Client: How does a binder cover exposed greasy side chains surrounded by lysines and arginines? That is the problem on this DM2 domain-containing protein from flowering plants.

The target is: MSSSTTRPKLGPQEGPLLPQSQHHRLQNHLWLDHRAFSKVAPVSPALRKFLGAPESSRTDAVKKIWEYIKLHNLQNPADKREIYCDEKLKTIFNGKDKVGFLEIGKLLSAHFVKTD

My starting nanobody is: QVQLVESGGGLVQAGGSLRLSCAASGATSDLNAMTWFRQAPGKEREFVAAVRLFDGDTTYLPSVKGRFTISRDNAKNTVYLQMSSLKPEDTAVYYCGGYGIGGSGSTPYGEYWGQGTQVTVSS

Predicted starting complex, target first:
């Protein structure tokens, strides 16, 4: 478990037009959309193979990764902070044998195409 | 963005109890976990407890398991650390942490910290 020495500086923010969410297809705004993290975006080839889909939201990806970890019993039962990566999980976690449970969001961030 | 404010620290006798609070405000829907860490003088910051926000699953430092309970109030975006059976070695500044799943294009991932609250356990 690493602690951060950087201050979280996160200047921006995070919304829509209504029911016109024709399948939640909202125009992306430079002003933060409060649902930016639920916005579906293209994912890297490795994450696409893992998820079985060409796109995902960040929220959905984190949830699916945790479902996978729990289904396959990848947490150390003596210390739930540790996740032991199987071969499939290594494909999206930089080949690491073990990752910290709080690192998942950071490790997944590299697998999303940046949007403005 | 996300602001975290701890409260509830203080001086307490060994064997006593305190409840720490961490109120989260701002873009709190971006958080996937909230945590408590502590730092005693001359030591590195040490994990104490975490809760995963989408399902409520909790994780504890082994030495505090059974004595400390992390919990949350879903309606208030607040996480608590109930500390009981306190020992002098629990003396530290306690920090609330928050871990984002990613932000807008300018904050794709965030790690957030509060200012800390002092807990002092006298023998």

Consultant: The structures and binding outcomes here are all computed predictions, not measurements. Numbering runs sequentially along each chain, without an antibody scheme. Each variant is compared with the template, the best design so far.

Client: Binder Asp30, in CDR1, rests against target Phe37. Assume D30R is introduced. Is binding predicted to drop?

Consultant: Yes, sharply, and no reliable pose emerges. Swapping negative charge for positive may suit this basic surface poorly.

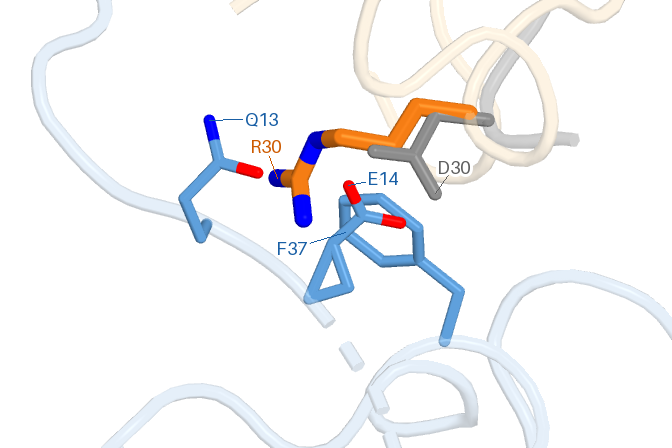
D30R near target Gln13, Glu14 and Phe37, with the old side chain gray, the new orange and target residues blue. In every panel, a dashed line is a polar contact in that particular model; the discussion ignores those that don't recur across predictions.

Client: Binder Leu53 has no stable contact, Tyr99 touches target Leu102, and Gly103 grazes target Phe37. Will L53V, Y99F and G103E strengthen engagement?

Consultant: Yes, predicted binding is stronger, and this becomes the template. The pose shifts, Val53 stays free, Phe99 keeps the leucine contact, and Glu103 also grazes target Arg58. Added negative charge may help, but no single change can be credited.

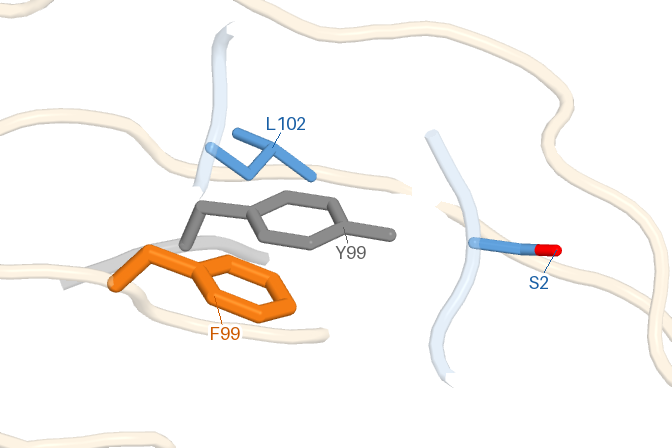
Y99F beside target Ser2 and Leu102.

Client: Binder Thr35 and Phe99 meet target Leu102, while Pro108 brushes target Ser109. Describe the predicted affinity after T35W, F99V and P108S.

Consultant: It falls steeply, leaving no trustworthy pose. Enlarging one partner of the leucine while shrinking another may spoil the fit.

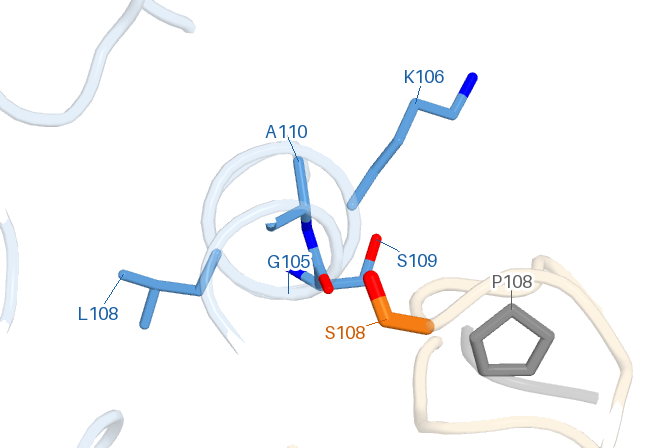
P108S near target Lys106, Leu108 and Ser109.

Client: Binder Arg52, in CDR2, lies against target Trp66, near the like-charged Lys70. Is R52G a gain or a loss?

Consultant: Seemingly a large loss in modelled binding. Gly52 holds no contact. Binder Asp57 gains a salt bridge to target Lys70, but Phe54 leaves target Trp66 and Thr58 loses its backbone hydrogen bond to target Lys80. The arginine's packing probably outweighs any repulsion.

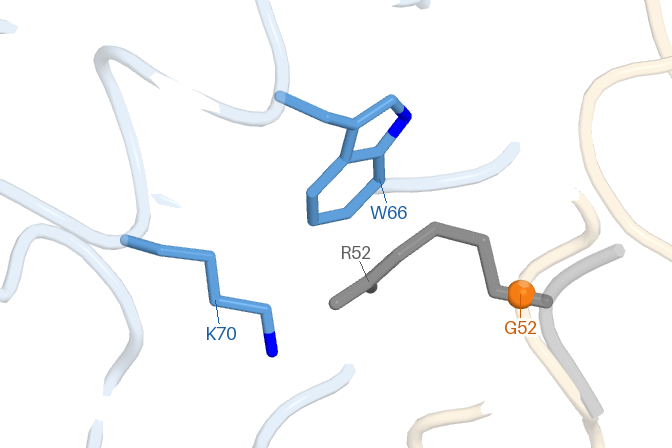
R52G beside target Trp66 and Lys70.

Client: Binder Ser104 and Ser106 lack steady partners, while Arg52 has target Trp66. With R52Y, S104W and S106L, is the binder less sticky?

Consultant: Yes, it is predicted to be less sticky. Tyr52 touches target Trp66 and Phe101 and hydrogen-bonds to the Lys80 backbone, Trp104 meets target Arg58, and Leu106 stays free. These added contacts don't explain the decline.

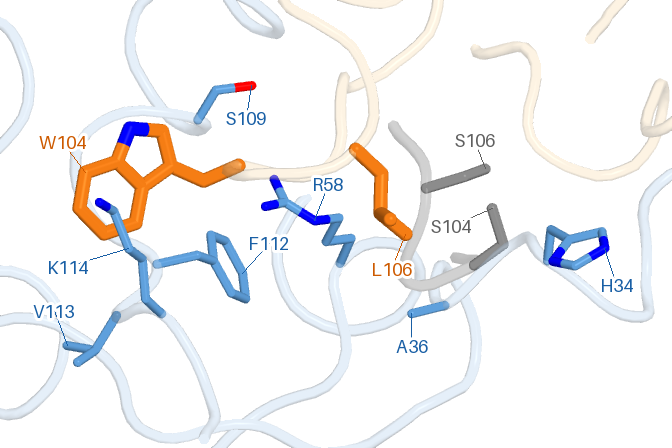
S104W and S106L, with target residues including Arg58 and Phe112.

Client: Binder Asn32, in CDR1, touches target Val62. Assume N32E is introduced. Is binding predicted to drop?

Consultant: No, it is predicted to rise, making this the template. Glu32 keeps that contact and hydrogen-bonds to the backbone of target Gly105, plausibly thanks to its longer reach. Binder Ile101 shifts onto target Thr59.

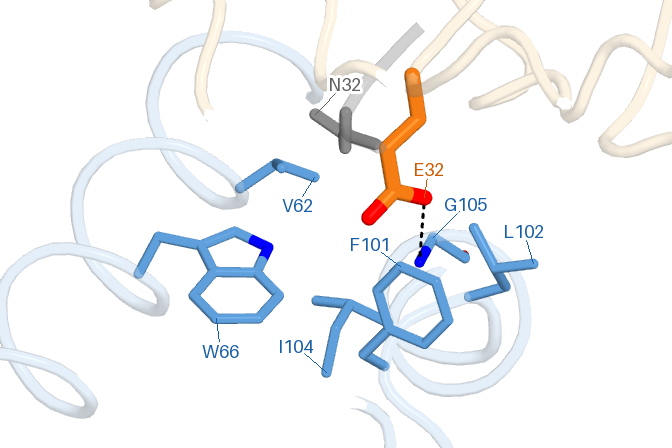
N32E among target Val62, Trp66 and Gly105.

Client: Will E32I, replacing that partner of target Val62 and Gly105, let the binder engage more strongly?

Consultant: No, less strongly, by prediction. Ile32 still touches the valine but cannot make the hydrogen bond, suggesting that a polar tip matters here.

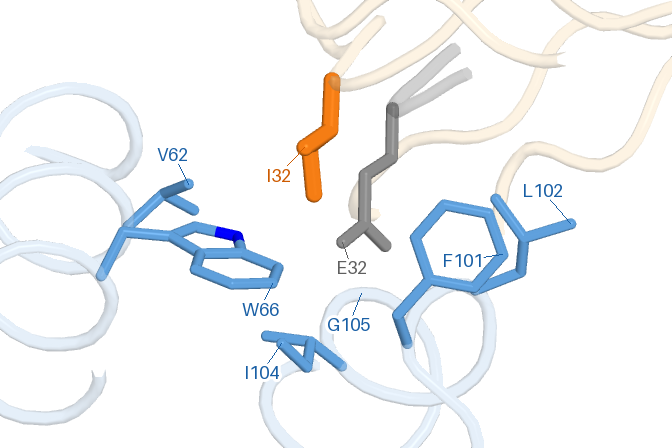
E32I among target Val62, Trp66 and Gly105.

Client: Binder Phe54 leans on target Lys63 and Trp66, Asp57 pairs with target Lys80, and Ser104 is free. What do F54L, D57T and S104Y do to affinity?

Consultant: Predicted affinity falls greatly, with no dependable pose. Removing an aromatic ring and a salt bridge together may be responsible.

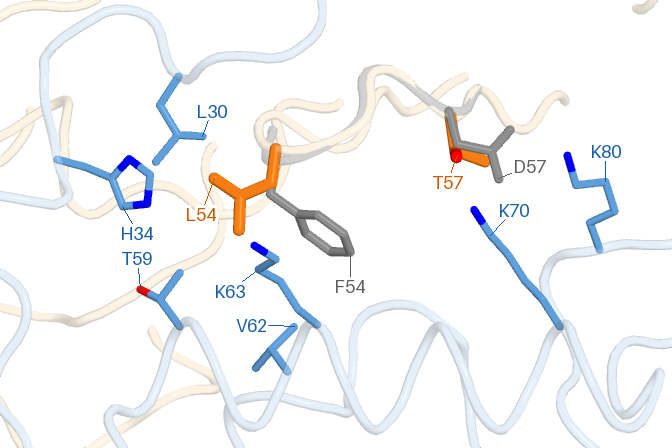
F54L and D57T near target Lys63, Lys70 and Lys80.

Client: Binder Gly105, in CDR3, has no lasting contact. Is G105T a gain or a loss?

Consultant: Seemingly a wash in predicted binding, so the template stays. Thr105 finds no partner either, which probably explains it.

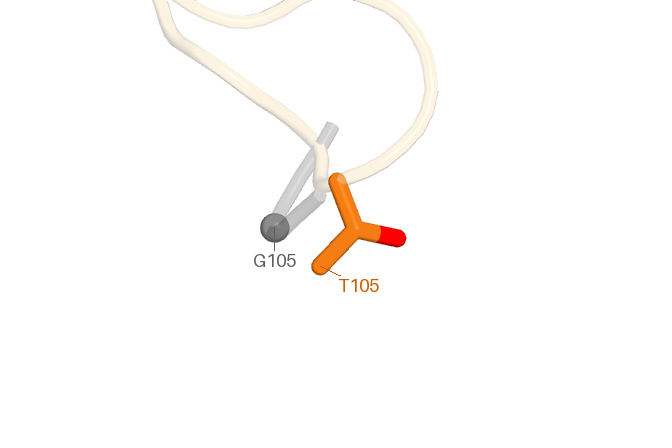
G105T, with no target residue close enough to draw.

Client: Binder Glu103 hydrogen-bonds to the target backbone at Lys39, Arg58 and Thr59, Gly105 is free, and Tyr109 touches target Lys106. Do E103R, G105R and Y109K make it less sticky?

Consultant: Yes, far less in the prediction, with no credible pose. Three new positive charges probably repel this basic site.

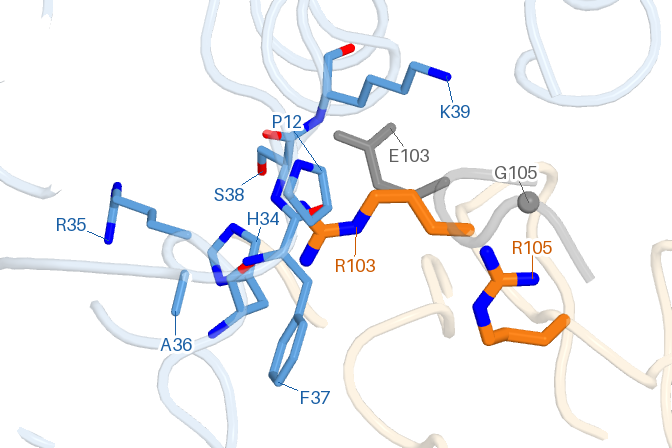
E103R and G105R near target Arg35, Phe37 and Lys39.

Client: Binder Ala33, in CDR1, just reaches target Leu102. Assume A33Y is introduced. Is binding predicted to drop?

Consultant: No, it is predicted to rise, and this becomes the template. Tyr33 contacts target Trp66, Phe101 and Leu102, apparently covering hydrophobic surface that alanine cannot.

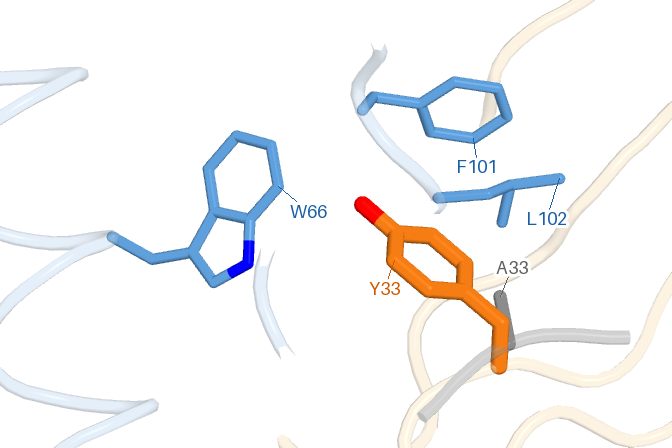
A33Y beside target Trp66, Phe101 and Leu102.

Client: Binder Tyr33 covers that patch, Ser29 skims target Pro12, and Glu103 holds the target backbone. Will S29G, Y33F and E103G strengthen engagement?

Consultant: No, expected binding is about as strong, and the template stays. Phe33 keeps the patch, while both glycines only brush the target. The hydroxyl and the glutamate's hydrogen bonds seem dispensable, unless the changes offset each other.

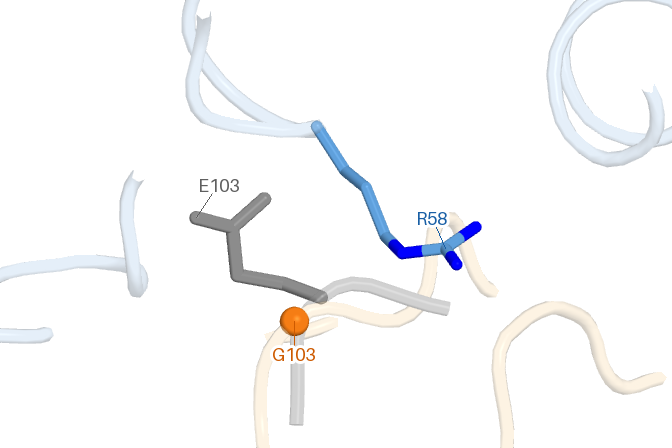
E103G beside target Arg58.

Client: Binder Arg52 still rests on target Trp66. Describe the predicted affinity after R52I.

Consultant: It falls heavily. Ile52 keeps that contact, but the pose shifts: binder Glu32 loses a hydrogen bond to target Trp66, Thr35 leaves target Leu102, and binder Thr59 leaves target Phe101. Arginine's long, flexible chain may seat its neighbors better.

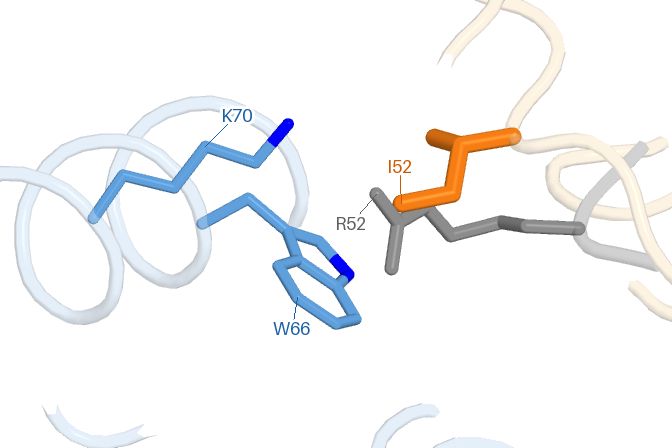
R52I beside target Trp66 and Lys70.

Client: Binder Phe54 sits against target Lys63 and Trp66. Is F54E a gain or a loss?

Consultant: Seemingly a loss in computed binding. Glu54 touches target Leu32 and forms salt bridges with target Arg35 and Lys63, but these apparently cannot replace a ring against the tryptophan.

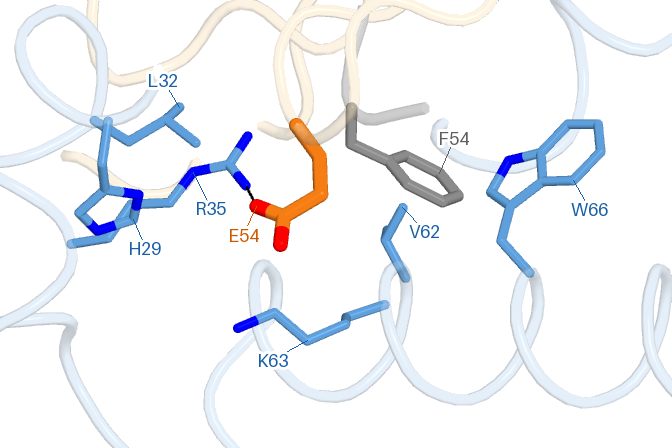
F54E among target Leu32, Arg35, Lys63 and Trp66.

Client: Binder Glu103 holds the target backbone, Ser106 is free, and Glu111 grazes target Thr5. Do E103D, S106W and E111L make it less sticky?

Consultant: Yes, much less, as modelled. Asp103 trades the backbone bonds for a salt bridge to target Arg58, Trp106 finds no partner, and Leu111 brushes target Gln20. Since the Gly103 variant holds level, the lost bonds alone seem an insufficient explanation.

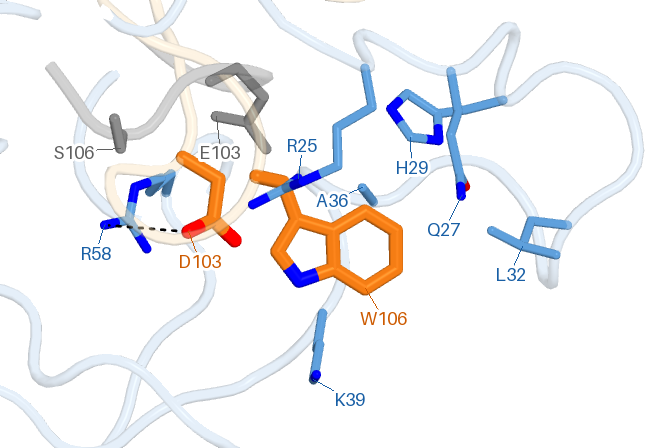
E103D and S106W, with target residues including Lys39 and Arg58.

Client: Binder Phe54 meets target Lys63 and Trp66, Ile101 meets target Arg58, Thr59 and Val62, and Gly110 is free. Assume F54R, I101W and G110N. Is binding predicted to drop?

Consultant: Yes, severely, and no pose is convincing. Repulsion at 54 and crowding at 101 are both plausible.

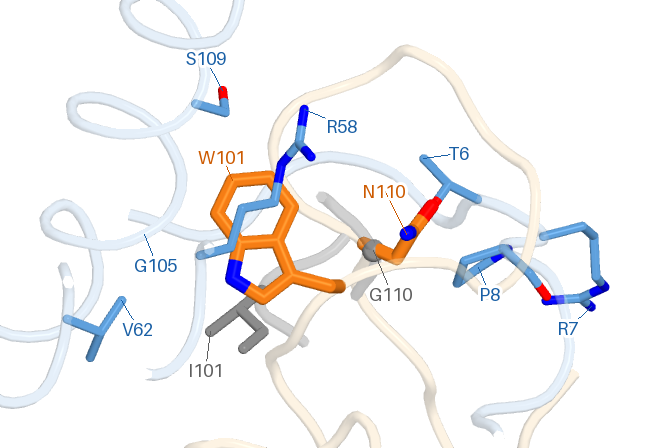
I101W and G110N, with target residues including Arg58 and Val62.

Client: Which design comes out best?

Consultant: The template carrying N32E, A33Y, L53V, Y99F and G103E, which has a confidently modelled interface and far better predicted binding than the start.

Its sequence is: QVQLVESGGGLVQAGGSLRLSCAASGATSDLEYMTWFRQAPGKEREFVAAVRVFDGDTTYLPSVKGRFTISRDNAKNTVYLQMSSLKPEDTAVYYCGGFGIGESGSTPYGEYWGQGTQVTVSS

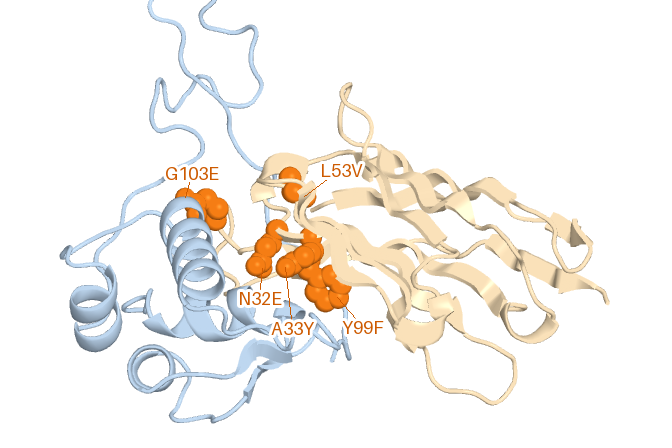
The final complex, target pale blue and binder pale orange, with changed side chains as orange spheres.

Client: What does this target want from a binder?

Consultant: The predictions favor an aromatic ring at binder position 33 over target Trp66, Phe101 and Leu102, a hydrogen-bonding glutamate at 32, and binder Arg52 and Phe54 against that tryptophan. Around this core, binder Asp55 and Asp57 pair with target Lys70 and Lys80, while binder Thr35, Phe99 and Ile101 supply packing, though no variant isolates their roles.

They disfavor added positive charge, shorter side chains at 52, and trading the ring at 54 for salt bridges. Tryptophan at 35 or 101 also looks risky, though that evidence comes only from combined changes.